The starting design was an antibody Fv directed at an SCP-2 sterol transfer family protein from a Candidatus Lokiarchaeota archaeon. All structures were predicted, and every statement about binding rests on computed assessments of their interfaces, not on measurement. Numbering is sequential along each chain.

Target: MVDAELIKQLIELRDKEKREAKDALTLFGIYKELVKDIEEVKEELDDMDEIIIQNNYTDADFKYWVKLGNGKFDVGQGEASDPSVIMNADTETWSGLGSGDIDATSAYMAGDLSIEGNLQDAMAYGEVLDLIRDFIEDLEE

Starting design: VH: QVQLQESGPGLVAPSQSLSITCTVSGFSLSNAVDNWVRQPPGKGLEWLGMILPDGSTFYNSALKSRLSISKDNSKSQVFLKMNSLHTDDTARYYCARSEGAPGLYWGQGTTLTVSS VL: DIVLTQSPASLSASVGETVTITCRASGNIKRSLAWYQQKQGKSPQLLVYYASRLADGVPSRFSGSGSGTQYSLKINSLQPDDFGSYYCQHYYNWTMTFGGGTKLEIK

Computed backbone of the complex, before any changes:
Amino acid sequence: MVDAELIKQLIELRDKEKREAKDALTLFGIYKELVKDIEEVKEELDDMDEIIIQNNYTDADFKYWVKLGNGKFDVGQGEASDPSVIMNADTETWSGLGSGDIDATSAYMAGDLSIEGNLQDAMAYGEVLDLIRDFIEDLEE
Amino acid sequence: QVQLQESGPGLVAPSQSLSITCTVSGFSLSNAVDNWVRQPPGKGLEWLGMILPDGSTFYNSALKSRLSISKDNSKSQVFLKMNSLHTDDTARYYCARSEGAPGLYWGQGTTLTVSS
Amino acid sequence: DIVLTQSPASLSASVGETVTITCRASGNIKRSLAWYQQKQGKSPQLLVYYASRLADGVPSRFSGSGSGTQYSLKINSLQPDDFGSYYCQHYYNWTMTFGGGTKLEIK
């Protein structure tokens, strides 16, 4: 059963007219709790080795990391010590990626999103995020 | 500044294999993606597949079982292999590079005719 | 697989006219759409990417628009050099597909 307070926080974040870089930590903190209730995501996390995604803002002094795999999903501010993937983009691009208005492939091809390191890990990360977003969309119907 | 040149066999018999080479020259970004596209005579463009900087490949699902894309970074070359050729595979074959924008650079293409 | 339906398949217009070509996707491609021009006997050339961004050196009389599943290319004040074929192409989710093309002919 999904915590009603998490759903409320998610709606407030989605309704925010202009997102800030730190809103990513709020969103991924919500994701960390939501994945405990998403069976398909738990199965995927169990089937993959740990990967570490470093997300950097090019237009703000803000960085955060996501660790996923070995049955876990975690997030924190700052730099990870040995990331599998480093992703760089500005706030507008990150906001669009988070809302689903921007496709990661499109941003990568256009040069708006840089991906350094293991591209297969970046794609696996994207697949997990898609599963979470699909679950959220189903809740709102 | 980036230039692409395709080279291939020109004429191949049915059931044989195709190998085409794309040679890339000029400045290259680390996030460049190379694509193969074909165009049958008088027809539209058909995407065949692409290869990413790390060697990952993606293919047109209808053709995936017959396609293989690879590259040799030391020679700045991208390769297309297609097996079990049919006369319907007769087309002009292009390589194209996505570098800062999708399909930003195109070669002139090379014609493949599949005929007995 | 996402299918692009491009219309019209052919179009006749006079120099100085404004034309619009449309591209409909079978699913949401999140503006991951490019437009190409191809002159007879030549390679395709990128005009627009990300639905509405003009490629370098493309005249401003070309413009792209759209979102979701509906996209358009508009050509204002047609010039003689604009006649040829036009293709839309998506690049959503690590795959690509071209539309069927639009042949733009002088009237």

The Fv sat on a largely helical surface. The heavy chain touched target M109, L119, Q120 and M123, while the light chain lay along target D103 to A110, with CDR-L3 hydrogen-bonded to target D103 and T105.

The first candidate combined heavy L52V + light Y49W. The CDR-H2 leucine had rested on target L119, and the framework tyrosine on target A110. This candidate was expected to be a weaker binder than the start. It could not be placed reliably on the target, so neither substitution could be singled out.

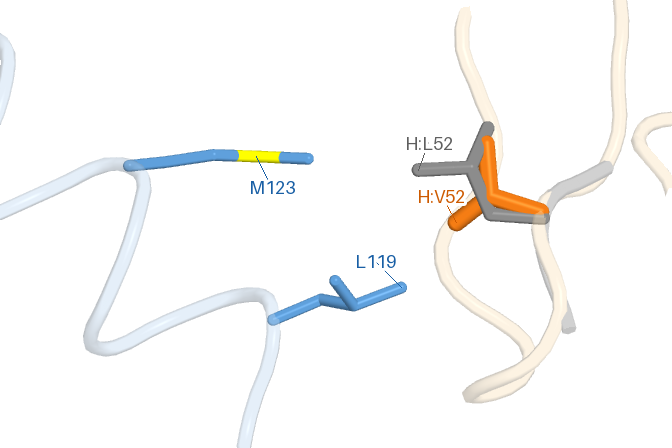
Heavy L52V, overlaid on the earlier pose near target L119 and M123, with the old side chain gray, the new one orange and target residues blue. Dashes in these pictures mark polar contacts in a single prediction; the text follows the consensus of the predictions, so the two can differ.

Heavy N31W replaced a CDR-H1 asparagine that only grazed target Y108 and G111. Expected binding was essentially unchanged, and the start remained the incumbent. The tryptophan packed on both residues and made a backbone hydrogen bond to target Y108, but these added contacts brought no evident benefit.

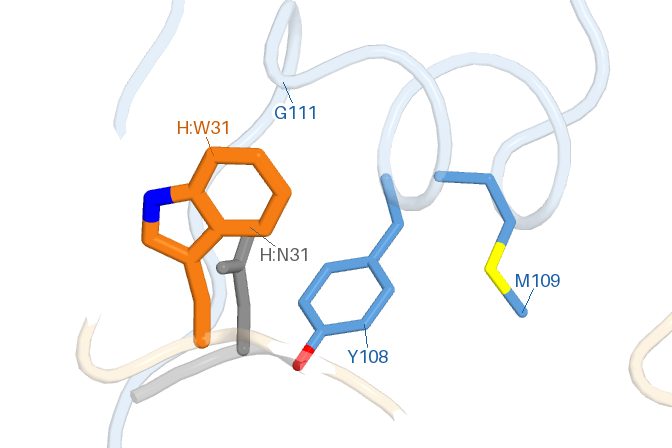
Heavy N31W beside target Y108, M109 and G111.

In CDR-H3, heavy G100M added a side chain where glycine had skimmed target M109, A110 and G111. The candidate was expected to bind about as well as the incumbent and was not kept. Although light W94 gained contact with target I115, the methionine itself hardly met the target, suggesting that it had no pocket to fill.

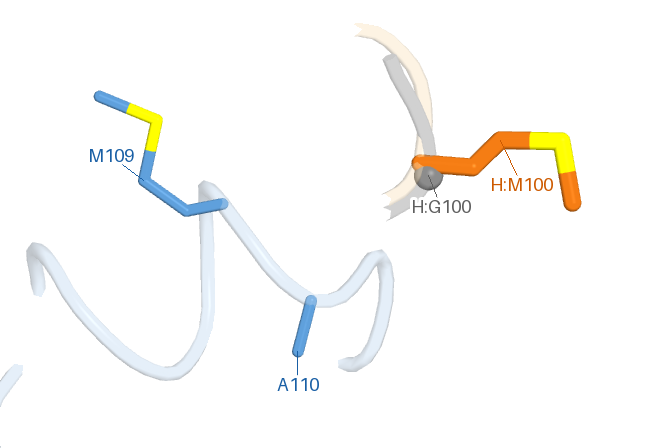
Heavy G100M near target M109 and A110.

Heavy N31Y + heavy F58V altered the asparagine near target Y108 and G111, together with a CDR-H2 phenylalanine lying on target M123. The pair was expected to make a stronger binder and became the incumbent. The tyrosine covered target Y108 through G111, the valine touched target L119 and M123, and heavy G100 formed a backbone hydrogen bond with target M109. Broader packing on both patches may explain the gain, though neither substitution was tried alone.

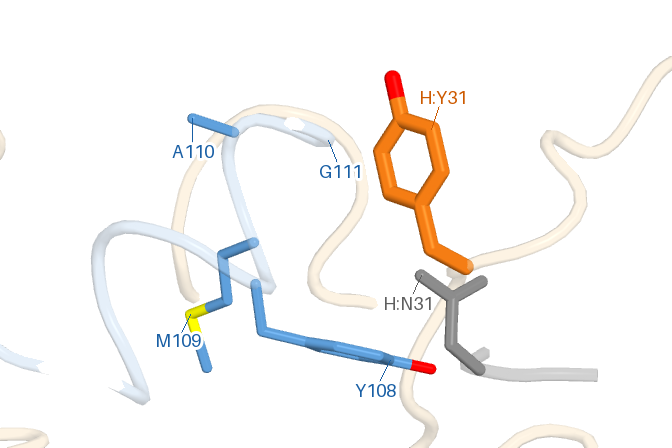
Heavy N31Y with target Y108, M109, A110 and G111.

Heavy L52W enlarged a leucine that now contacted target Y108 and L119. A much weaker binder was expected. The tryptophan kept both partners, but heavy V58 lost target L119, and heavy G100 and P102 lost their hydrogen bond and packing, respectively, with target M109. The bulky ring probably held neighboring residues away from the surface.

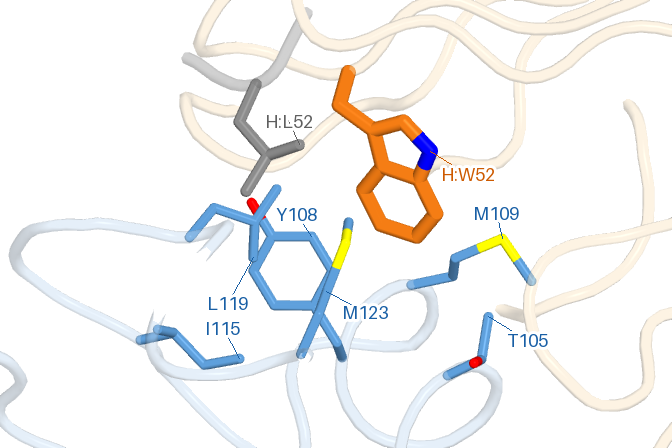
Heavy L52W among target T105, Y108, M109, I115, L119 and M123.

Heavy G100D replaced the glycine whose backbone bonded to target M109. This candidate was expected to be a weaker binder. The aspartate made only marginal contact, the bond disappeared, and heavy Y31 withdrew from target M109 through G111, despite new hydrogen bonds elsewhere. Since methionine had been tolerated in the starting design, the cause may have been charge beside a nonpolar patch, or disruption of a backbone fit that had formed since.

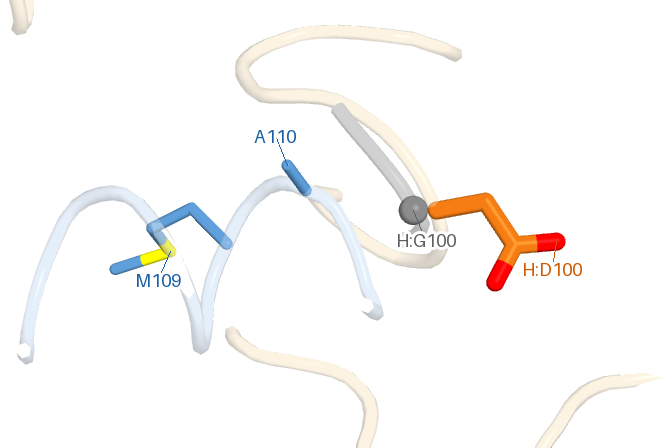
Heavy G100D near target M109 and A110, with the old binder overlaid on the new pose.

Light W94L changed a CDR-L3 tryptophan that touched target A104, T105, Y108, I115, L119 and M123 and made a backbone hydrogen bond to target T105. The result was expected to be a far weaker binder. Leucine retained only the packing on target T105 and M123, and CDR-H1 also lost contacts. A branched aliphatic side chain apparently could not fill this largely hydrophobic pocket.

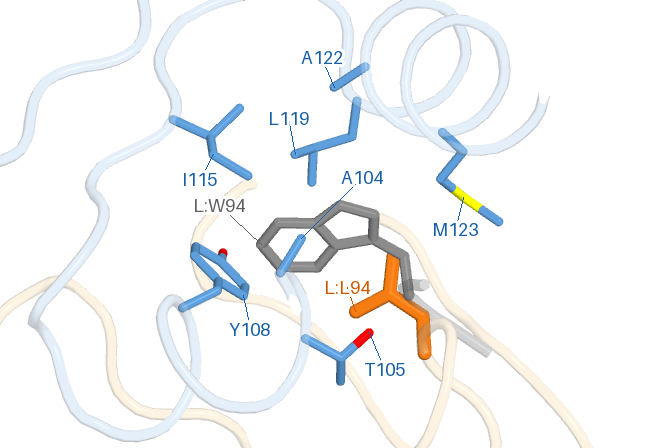
Light W94L amid target A104, T105, Y108, I115, L119, A122 and M123.

Heavy Y31E exchanged the tyrosine spanning target Y108 through G111 for an acid. Expected binding weakened. Glutamate found no lasting partner, and CDR-H2 lost several packing contacts, although heavy D54 engaged target L119. A carboxylate presumably suited this uncharged stretch less well than a flat ring.

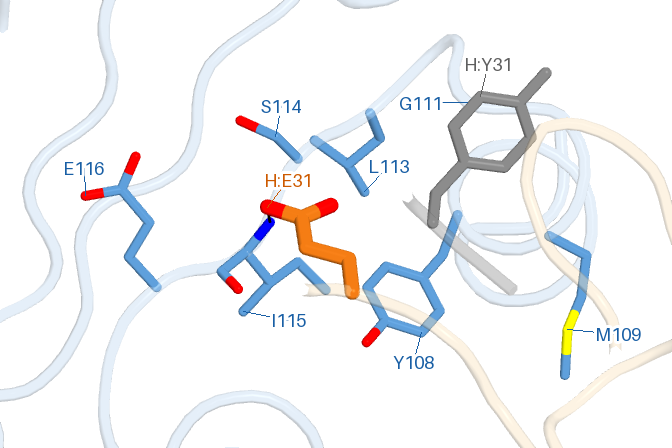
Heavy Y31E near target Y108, M109, G111 and L113 through E116.

Light Y92R replaced a CDR-L3 tyrosine that packed on target D103 and D130 and hydrogen-bonded to the latter. This too was expected to be a weaker binder. Arginine formed a salt bridge with target D130 but left target D103, while heavy V58 and light W94 both lost target L119. The ion pair seemingly did not repay the lost packing.

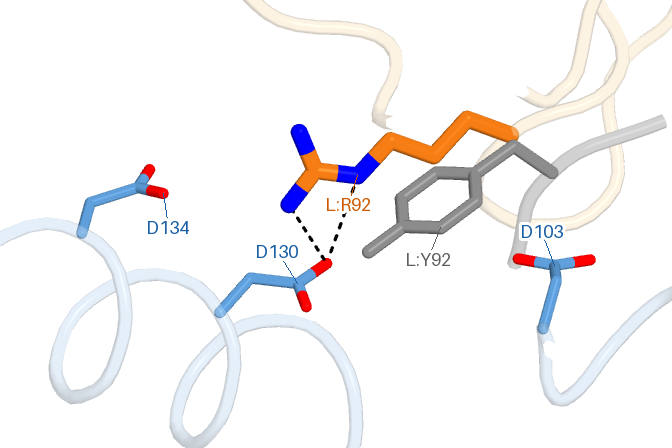
Light Y92R with target D103, D130 and D134.

Light K30G removed a CDR-L1 lysine side chain resting on target G100. No clear change in binding was expected, and the incumbent kept its lysine. Glycine made no consistent contact, implying that the lysine contributed little in this design.

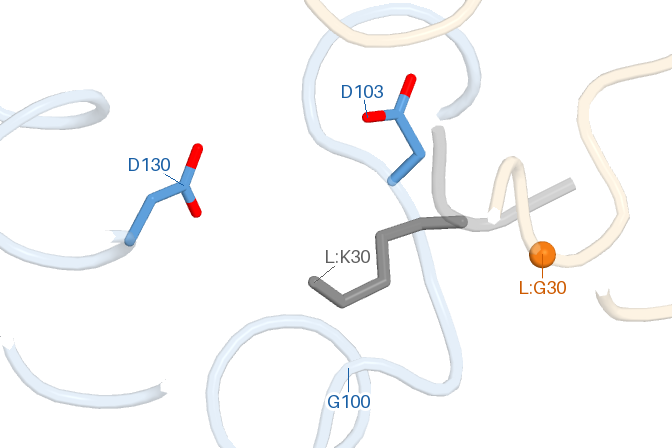
Light K30G near target G100, D103 and D130.

Heavy P53S replaced a CDR-H2 proline that only brushed target Y108. The candidate was expected to be a stronger binder and became the incumbent. Serine was equally peripheral, so local contacts did not explain the gain. Elsewhere, light K30 formed a salt bridge with target D130 and light W94 reached target A122, perhaps because a less constrained loop let the Fv settle differently.

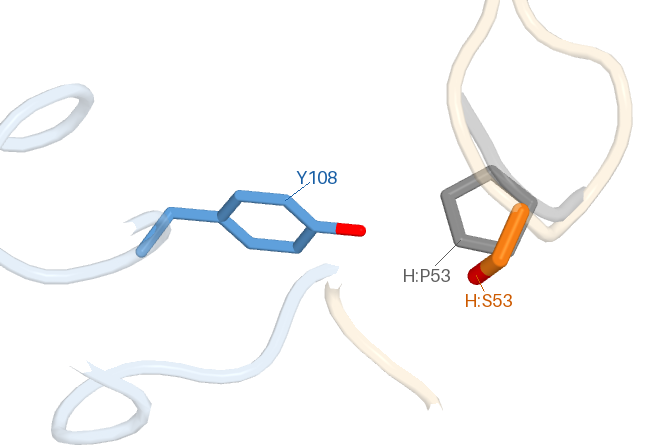
Heavy P53S beside target Y108.

Light Y92N + light W94F changed both the tyrosine on target D103 and D130 and the tryptophan in the hydrophobic pocket. Together they were expected to give a stronger binder, and both were carried forward. Phenylalanine preserved the backbone bond to target T105 and all pocket contacts except target A122. Asparagine gave up target D130 but stayed on target D103, against which light K30 and S32 now also packed. A smaller ring evidently sufficed, and CDR-L1 may have gained room, but the two contributions could not be separated.

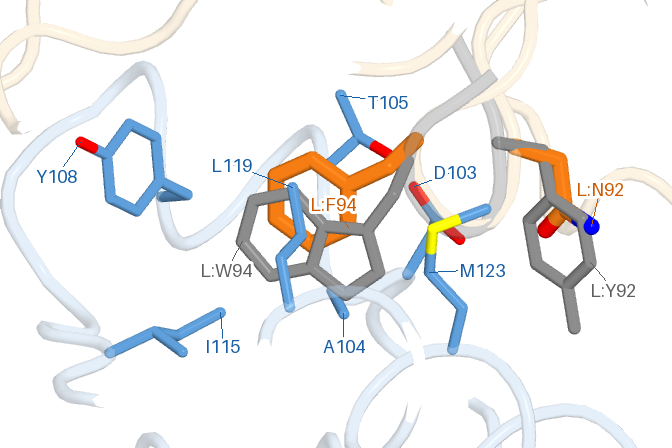
Light W94F and light Y92N with target D103, A104, T105, Y108, I115, L119 and M123.

Light K30G + light F94Y altered the pocket phenylalanine and the lysine, which by now touched target G100 and D103 and paired with target D130, close to the like-charged target R133. A much weaker binder was expected. Glycine lost the lysine's contacts, and tyrosine lost target Y108, as did heavy Y31. Heavy T57 also lost a backbone bond to target Q120, and light N92 left target D103. A hydroxyl may have fitted the nonpolar pocket poorly, but the lysine had gained a salt bridge since its earlier neutral removal, so either substitution could have been responsible.

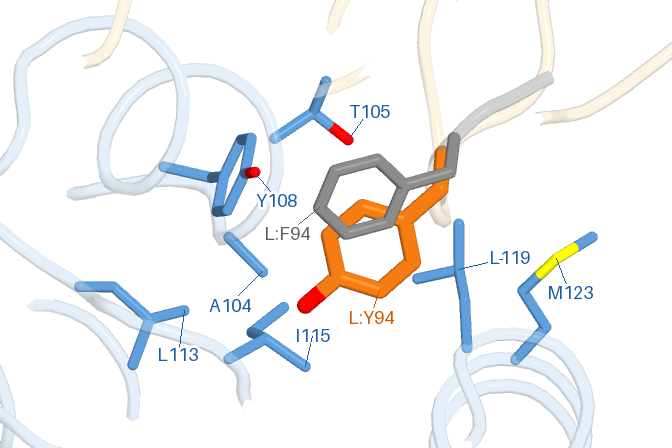
Light F94Y among target A104, T105, Y108, L113, I115, L119 and M123.

Heavy P102L replaced a CDR-H3 proline packed against target M109. The candidate was expected to be a weaker binder than the incumbent. Leucine made no sustained contact, suggesting that the proline's compact ring, or the loop shape it imposed, had maintained that packing.

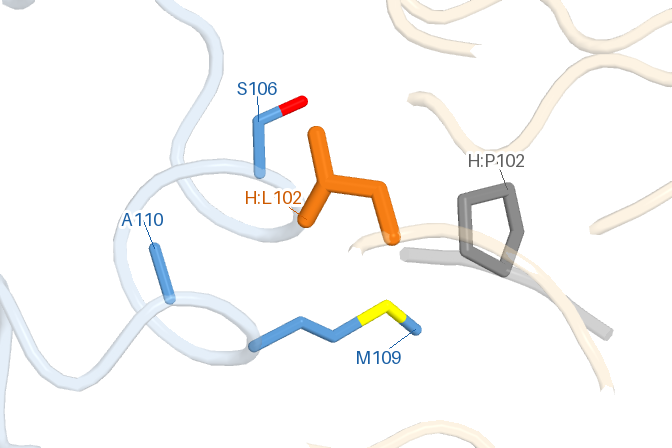
Heavy P102L near target S106, M109 and A110, with the old binder overlaid on the new pose.

The best design carried heavy N31Y + heavy P53S + heavy F58V + light Y92N + light W94F. Its interface was predicted with confidence, and it was expected to be a far stronger binder than the start.

Final design: VH: QVQLQESGPGLVAPSQSLSITCTVSGFSLSYAVDNWVRQPPGKGLEWLGMILSDGSTVYNSALKSRLSISKDNSKSQVFLKMNSLHTDDTARYYCARSEGAPGLYWGQGTTLTVSS VL: DIVLTQSPASLSASVGETVTITCRASGNIKRSLAWYQQKQGKSPQLLVYYASRLADGVPSRFSGSGSGTQYSLKINSLQPDDFGSYYCQHYNNFTMTFGGGTKLEIK

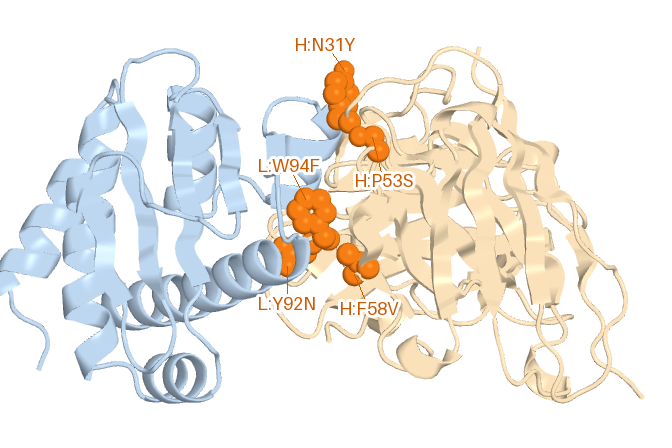
The final complex, with the target pale blue, the binder pale orange and side chains differing from the start as orange spheres.

Overall, the predictions favored close packing on target Y108, M109, L119 and M123. Light position 94 was best served by a nonpolar aromatic ring, phenylalanine or tryptophan, reaching into the pocket toward target I115. Tyrosine at heavy 31 covered target Y108 through G111, moderately sized leucine and valine at heavy 52 and 58 met target L119, and glycine and proline at heavy 100 and 102 held CDR-H3 against target M109. Serine was preferred to proline at heavy 53. On the polar rim, the favored design paired CDR-L3 backbone bonds to target D103 and T105 with asparagine at light 92 and a light K30 salt bridge to target D130, whose separate value remained uncertain. The predictions disfavored acids at heavy 31 and 100, tryptophan at heavy 52, leucine at heavy 102 or light 94, and arginine at light 92.